# Design review: a minibinder against a Reinekea TusA family sulfurtransferase

Target sequence: MSVHQNHTEQESRLRIDTKTMRCPMPLLKLKMALSQCQVGTCIELEATDAGSKKDIPAYIELTKHRLVEQRDADGVYTFCIIKGE

Starting binder, 93 residues: SEKEAMEEMAEEAKEKMPNEKLKEIKEEMVEEAEEEGEEELIMIVAAFIIIAMRNKDKSPEEIAELLEEYVKENGFSKSAQEFFKKVKKKILS

Modelled complex:
């Protein structure tokens, strides 16, 4: 069984779990991940800190990155950001 | 590192601070947090930048009040509270 490419099914996607962290650490961890990835990478970040609901969108507005999804499920906030530039 | 992330965030915000006074204070805060390397100072600087960006229509005094609430809510050490007090003094001067 040879290795096959999974390009079409698995885009560059990173998951970041910040559920035990308080403002502004979820944002700082997001920033660190954005610096490590290629343009077009999708970052999925989870947070439980209520401040993140305001902080992450506010930060993304400063940048060329795109916040493409934001979910709130049982106190777990999920943000999907696409690296721009 | 969190220090490097703070530094990059501060650079990204450089041209987007709501006024020149806050821009200068941000630069001073970053310099001090870099010298100390203390995580709590890094957190306060990052929080200041975020608060200023969320509240572009507010006065420096109003932004200082919001940052003060953040500092009180997060139970920072005495040294970090002293750092905030220096920042507040500069904002209000």
């Amino acid at each position: 069984m040879s290795v096959h490419q999974n390009h079409t099914e698995q885009e560059s996607r990173l998951r970041i779990d910040t559920k035990t962290m308080r403002c502004p650490m979820p944002l700082l961890k997001l920033k660190m991940a954005l610096s490590q990835c290629q343009v077009g990478t999708c970052i999925e970040l989870e947070a439980t800190d209520a401040g993140s609901k305001k902080d992450i969108p506010a930060y993304i507005e400063l940048t060329k990155h795109r916040l493409v999804e934001q979910r709130d499920a049982d106190g777990v906030y999920t943000f999907c950001i696409i690296k721009g530039e | 590192s969190e220090k490097e992330a703070m530094e990059e965030m501060a650079e990204e915000a450089k041209e987007k601070m709501p006024n020149e006074k806050l821009k200068e204070i941000k630069e001073e805060m970053v310099e001090e947090a870099e010298e100390e390397g203390e995580e709590e100072l890094i957190m306060i600087v990052a929080a200041f930048i975020i608060i200023a960006m969320r509240n572009k229509d507010k006065s420096p005094e109003e932004i200082a009040e919001l940052l003060e609430e953040y500092v009180k809510e997060n139970g920072f050490s005495k040294s970090a509270q002293e750092f905030f007090k220096k920042v507040k003094k500069k904002i209000l001067s």

The site on this Reinekea TusA family protein comprised a loop carrying R22, C23 and P24, a helical stretch from M25 to S35, and another from K54 to L62, followed by T63. The binder met it mainly with helices 1 and 3, with helix 4 reaching the loop. All structures and effects on binding described here were computed, and none was measured.

## 1. Positions 8 and 74

For E to R at position 8 together with N to F at position 74, predicted binding was far lower than for the starting design. Binder E8, in helix 1, had packed against target K31 and formed a salt bridge with it, while N74, in helix 4, only grazed target R22 and C23. The variant had no reliable pose. Arginine facing lysine may have been repulsive, but the bulky phenylalanine could also have been responsible. The start remained the current lead.

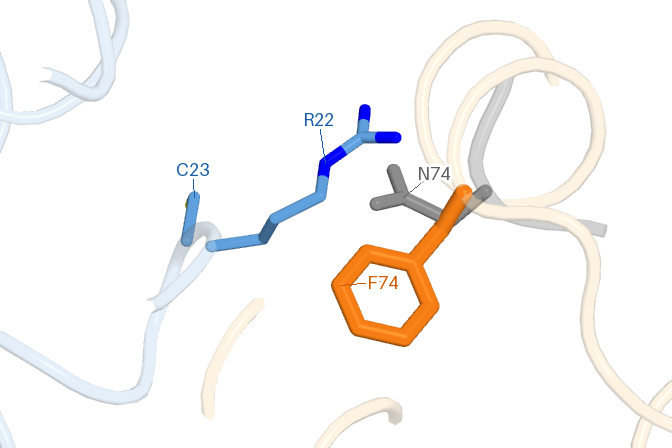
N to F at position 74 near target R22 and C23, with the variant laid onto the earlier pose, the old side chain gray, the new one orange and target residues blue. Only one of the repeated predictions is pictured each time, with dashes for its possible hydrogen bonds; the discussion ignores those that don't recur across predictions.

## 2. Positions 50 and 74

In silico, I to M at position 50 with N to Q at position 74 raised affinity. In helix 3, I50 had packed against target L27 and D55, and the longer, more flexible methionine also reached A58 and Y59. Q74 lay against target R22 and hydrogen-bonded to it, including through the backbone. Either gain could have helped, and both replacements entered the current lead.

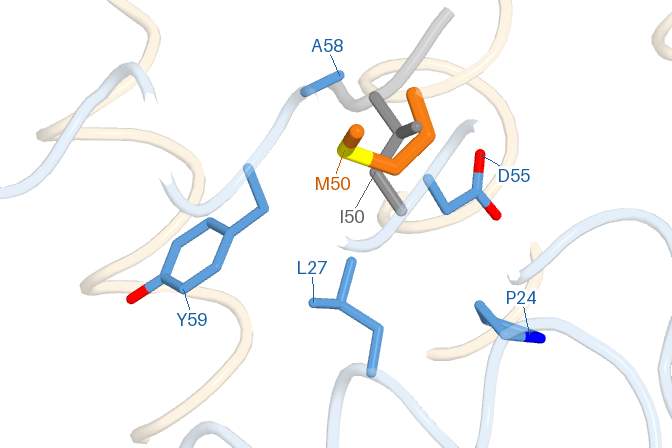
I to M at position 50, with target P24, L27, D55, A58 and Y59.

## 3. Positions 41 and 73

L to R at position 41 with E to K at position 73 left an about equally good binder in the model. Position 41, in helix 3, had no consistent target contact with either residue. In helix 4, E73 had none and K73 merely brushed target R22, so the added charge probably lay too far out to matter. Neither replacement was kept.

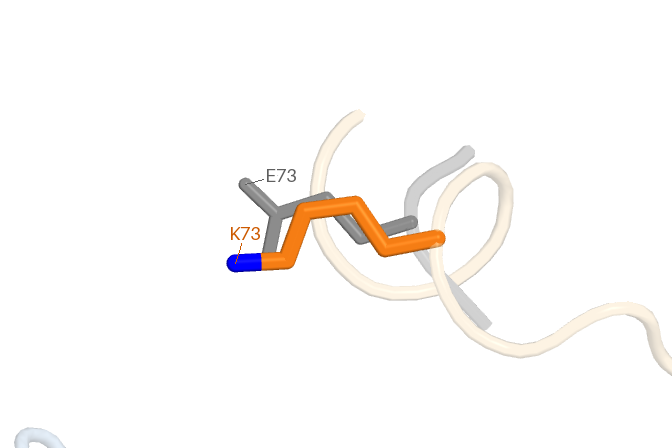
E to K at position 73, with no target residue close enough to draw.

## 4. Position 40

With E to T at position 40, predicted binding went down. E40, in helix 3, had only skimmed target R22, and threonine made no lasting contact. Elsewhere, binder Y70 lost its hydrogen bond to the backbone of target C23, Q74 lost its backbone hydrogen bond to R22, and R54 stopped packing against target K54. The glutamate's negative charge may have helped position the binder near R22. The current lead kept E40.

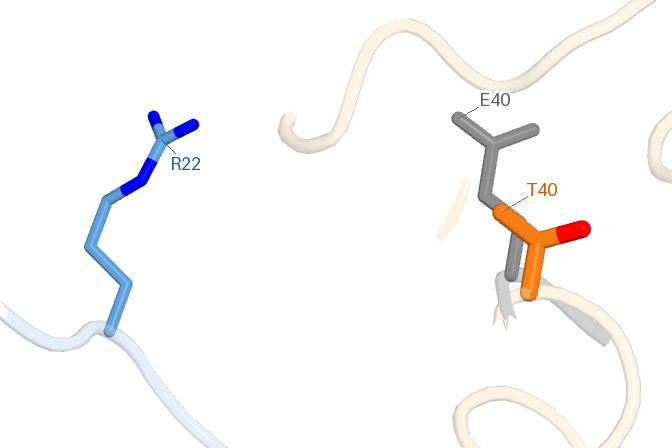
E to T at position 40, beside target R22.

## 5. Position 16

For K to L at position 16, computed binding was essentially steady. Both side chains rested on target L62 from helix 1. Lysine's hydrocarbon stem apparently served as well as leucine against this nonpolar partner, and K16 stayed.

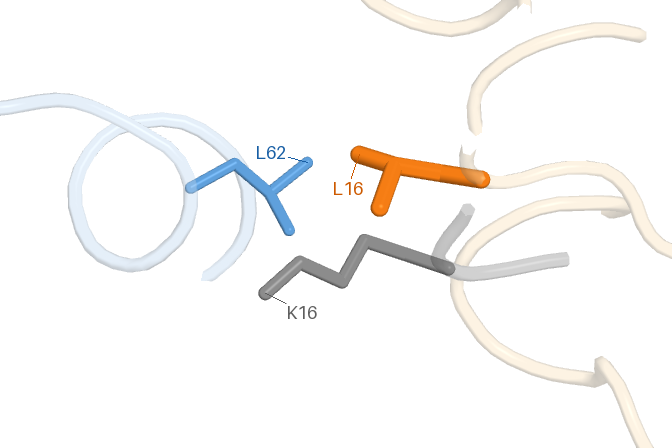
K to L at position 16, beside target L62.

## 6. Position 53

In silico, M to L at position 53 increased affinity. M53, in helix 3, had packed against target L62, whereas leucine made only glancing contact with it, so the contacts did not explain the gain. Leucine favors helices and has less flexibility to lose on binding, which may have contributed. L53 joined the current lead.

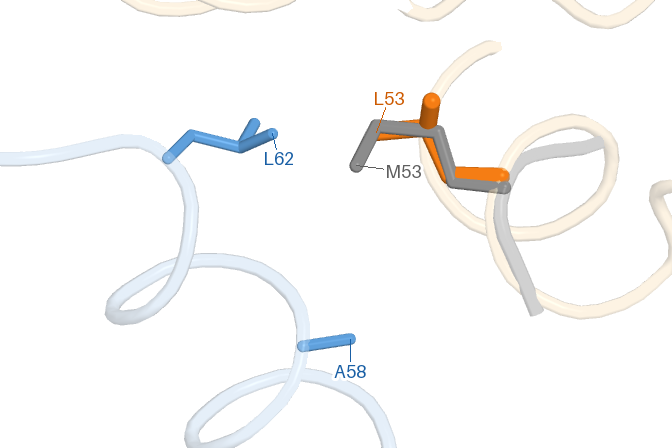
M to L at position 53, with target A58 and L62.

## 7. Position 1

S to I at position 1 left a much weaker predicted binder. Serine, in the loop at the chain's start, had hardly reached target M32, while isoleucine packed against it. That extra nonpolar contact did not account for the loss. Serine's ability to cap the start of a helix may have mattered more, and it was retained.

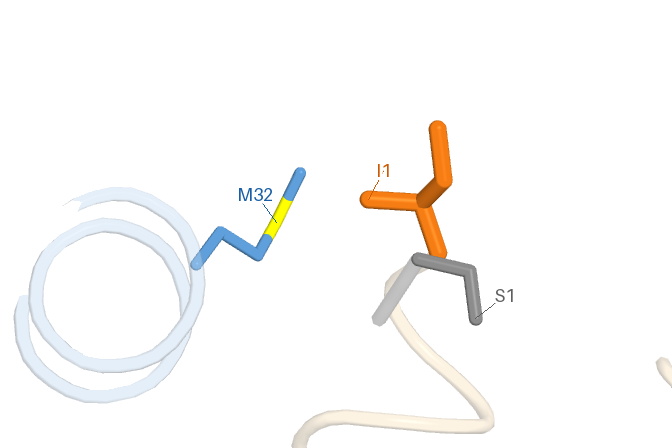
S to I at position 1, beside target M32.

## 8. Position 50

With M to E at position 50, modelled binding fell sharply. Methionine had been nestled among target L27, D55, A58 and Y59, and the glutamate variant could not be placed with confidence. Burying a negative charge in a largely nonpolar patch, next to an aspartate, was the likely problem. M50 stayed.

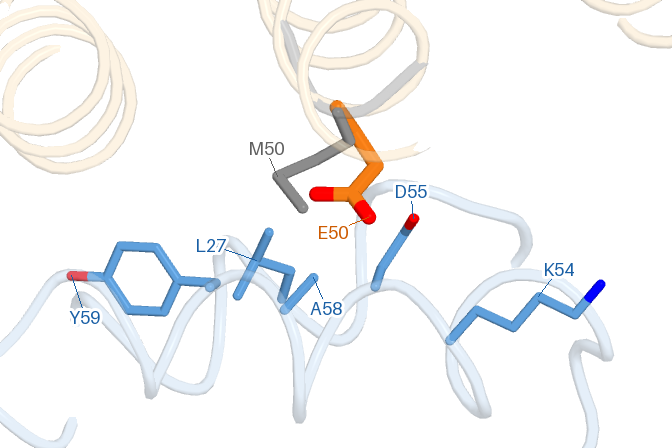
M to E at position 50, laid onto the earlier pose, with target L27, K54, D55, A58 and Y59.

## 9. Position 16

For K to M at position 16, predicted binding was about unchanged. Methionine leaned on target L62 just as lysine and leucine had, suggesting that a sizeable hydrocarbon segment was enough here, with or without a charge. The current lead again kept K16.

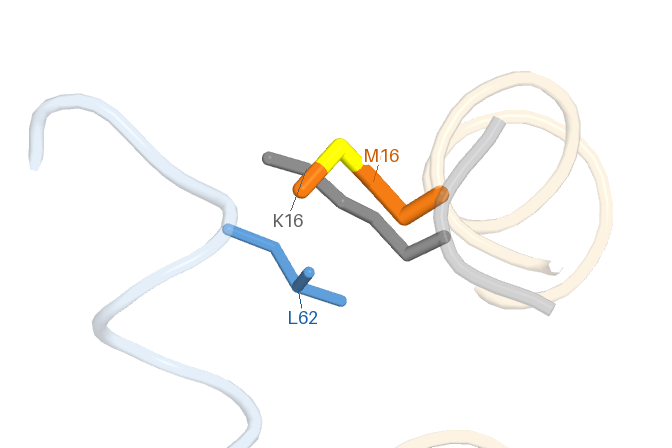
K to M at position 16, beside target L62.

## 10. Position 12

In silico, E to F at position 12 lowered affinity. E12, in helix 1, had formed a salt bridge with target K31 and both hydrogen-bonded to and packed against Y59. Phenylalanine packed against Y59, L62 and T63, and binder E39 gained contact with target M25. The wider packing apparently could not make up for the lost polar interactions, and E12 was retained.

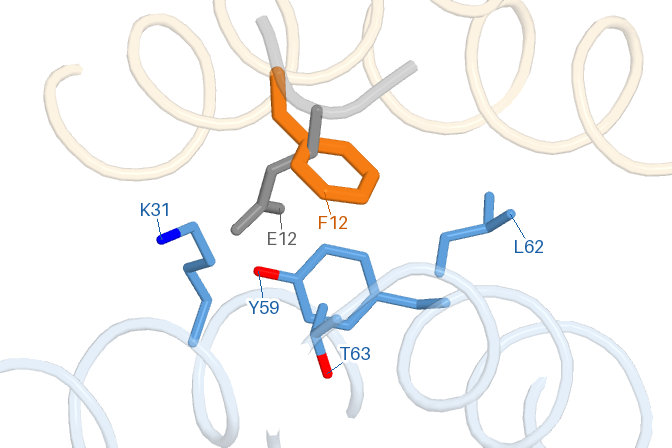
E to F at position 12, with target K31, Y59, L62 and T63.

## 11. Position 34

E to A at position 34 left the binder about as strong in the prediction. This helix 2 position had no persistent contact with the target before or after, which probably explained the indifference. The replacement was not carried forward.

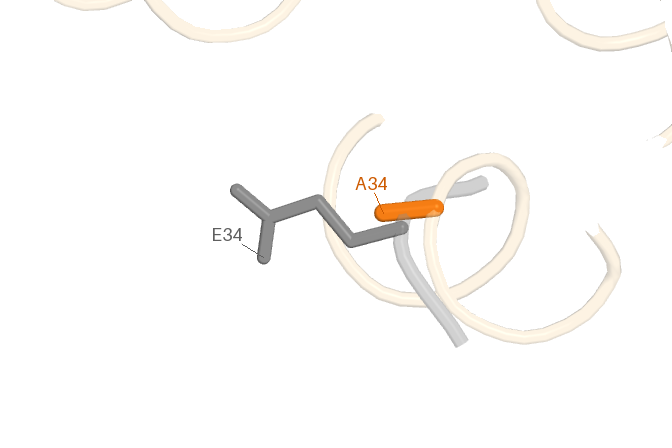
E to A at position 34, with no target residue near enough to show.

## 12. Position 43

With M to V at position 43, computed binding dropped steeply. From helix 3, methionine had covered both target P24 and M25. The shorter valine touched only P24, and binder E2 also lost its packing against M25. The position seemed to need a long side chain to cover that hydrophobic surface, so M43 stayed.

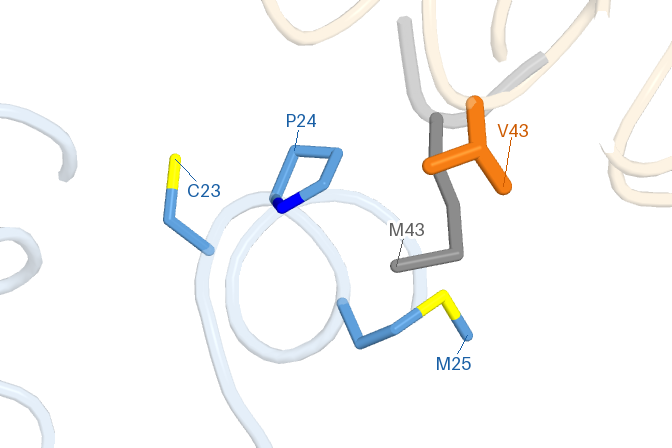
M to V at position 43, with target C23, P24 and M25.

## 13. Position 8

For E to D at position 8, modelled binding held steady. Aspartate preserved both the packing and the salt bridge with target K31, suggesting that the negative charge mattered more than side-chain length. The current lead kept E8.

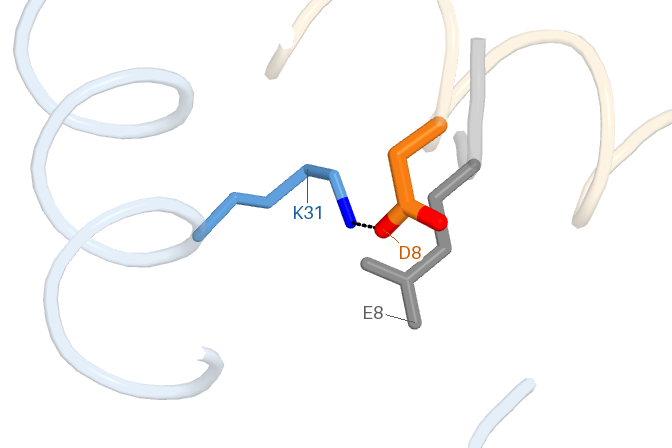
E to D at position 8, beside target K31.

## 14. Positions 53 and 54

In silico, L to F at position 53 with R to K at position 54 reduced affinity. In helix 3, F53 packed against target A58 and L62, where leucine had only grazed L62. Binder K54 kept arginine's salt bridge with target D55 and touched A58, but gave up the packing against target K54, along with the close approach of like charges. The ring may have been too bulky, or arginine's packing may have been missed. The two effects could not be separated, and neither replacement was kept.

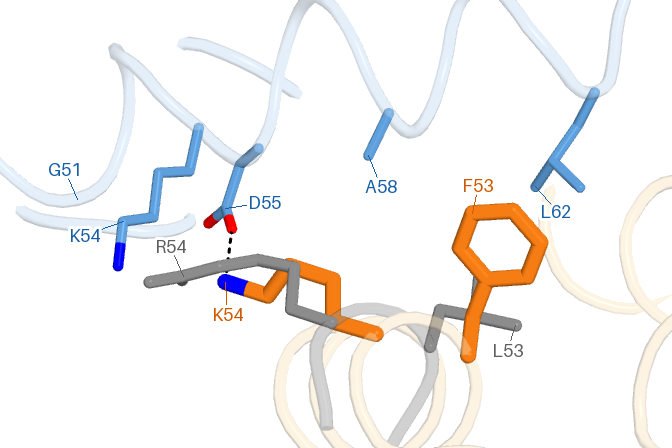
L to F at position 53 and R to K at position 54, with target G51, K54, D55, A58 and L62.

## 15. Position 46

A to V at position 46 left a far stronger predicted binder. Both residues packed against target P24 and L28 from helix 3, so valine's extra methyl groups probably filled the same nonpolar space more snugly. Elsewhere, binder E8 gained a hydrogen bond to target S35, and E39 took over from E2 in packing against target M25. V46 entered the current lead.

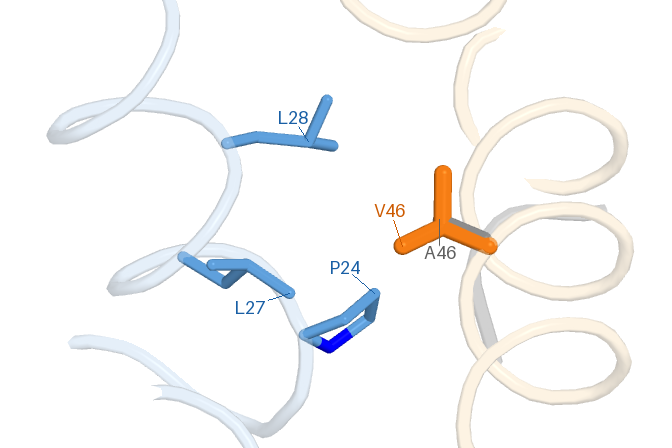
A to V at position 46, with target P24, L27 and L28.

## 16. Positions 8 and 74

With E to R at position 8 and Q to W at position 74, predicted binding went down a long way. E8 had engaged target K31 and S35, and Q74 had made a backbone hydrogen bond to target R22. No dependable pose emerged for the variant. As in round 1, a charge reversal came with an aromatic at position 74, so neither could be blamed alone. Both replacements were dropped.

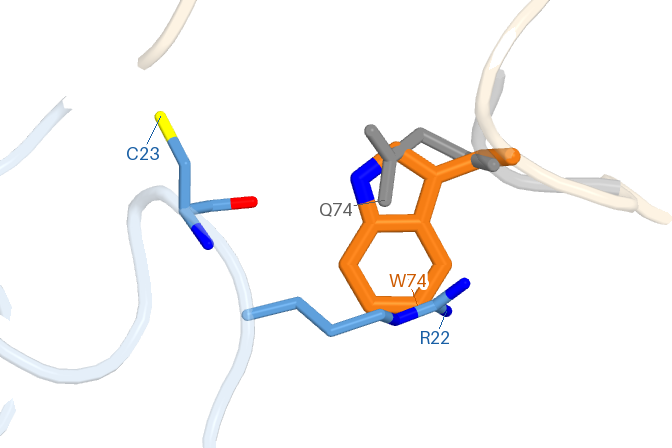
Q to W at position 74, laid onto the earlier pose, with target R22 and C23.

## The resulting design

The best design came from round 15 and differed from the start by V46, M50, L53 and Q74. Its predicted binding was far better than the start's, and its interface was modelled with confidence.

Final sequence: SEKEAMEEMAEEAKEKMPNEKLKEIKEEMVEEAEEEGEEELIMIVVAFIMIALRNKDKSPEEIAELLEEYVKEQGFSKSAQEFFKKVKKKILS

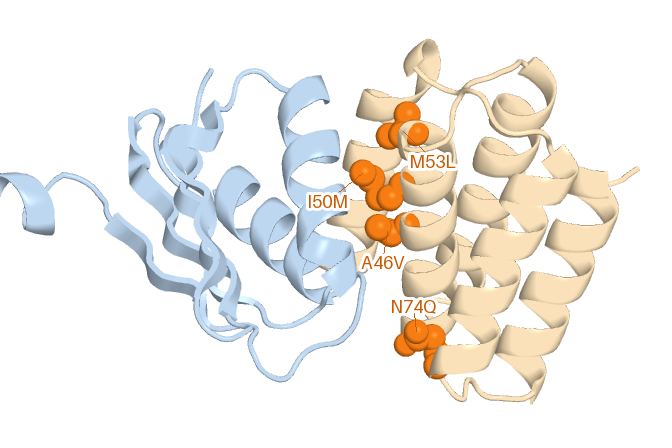
The whole final complex, with the target pale blue, the binder pale orange and side chains that differ from the start as orange spheres.

## What this target wanted

The predictions favored a hydrophobic core on binder helix 3: a long M43 over target P24 and M25, a compact V46 against P24 and L28, M50 among L27, D55, A58 and Y59, and leucine at position 53 near L62. Binder M9 added packing against target L27, K31 and Y59, though it was never varied.

Around that core they favored matched polar groups: glutamate or aspartate at position 8 facing target K31, E12 linking K31 and Y59, and E40 near R22. The best design also paired binder R54 with target D55, and held the target loop through Y70 at C23 and Q74 at R22. Position 16 accepted lysine, leucine or methionine, and the replacements tried at 34, 41 and 73 made little difference.

The predictions argued against a negative charge at position 50, valine at 43, threonine at 40, phenylalanine at 12 and isoleucine at 1. They also disfavored R8 combined with an aromatic at 74, and F53 combined with K54. Added nonpolar contact was not enough by itself, particularly where it displaced a salt bridge and a hydrogen bond.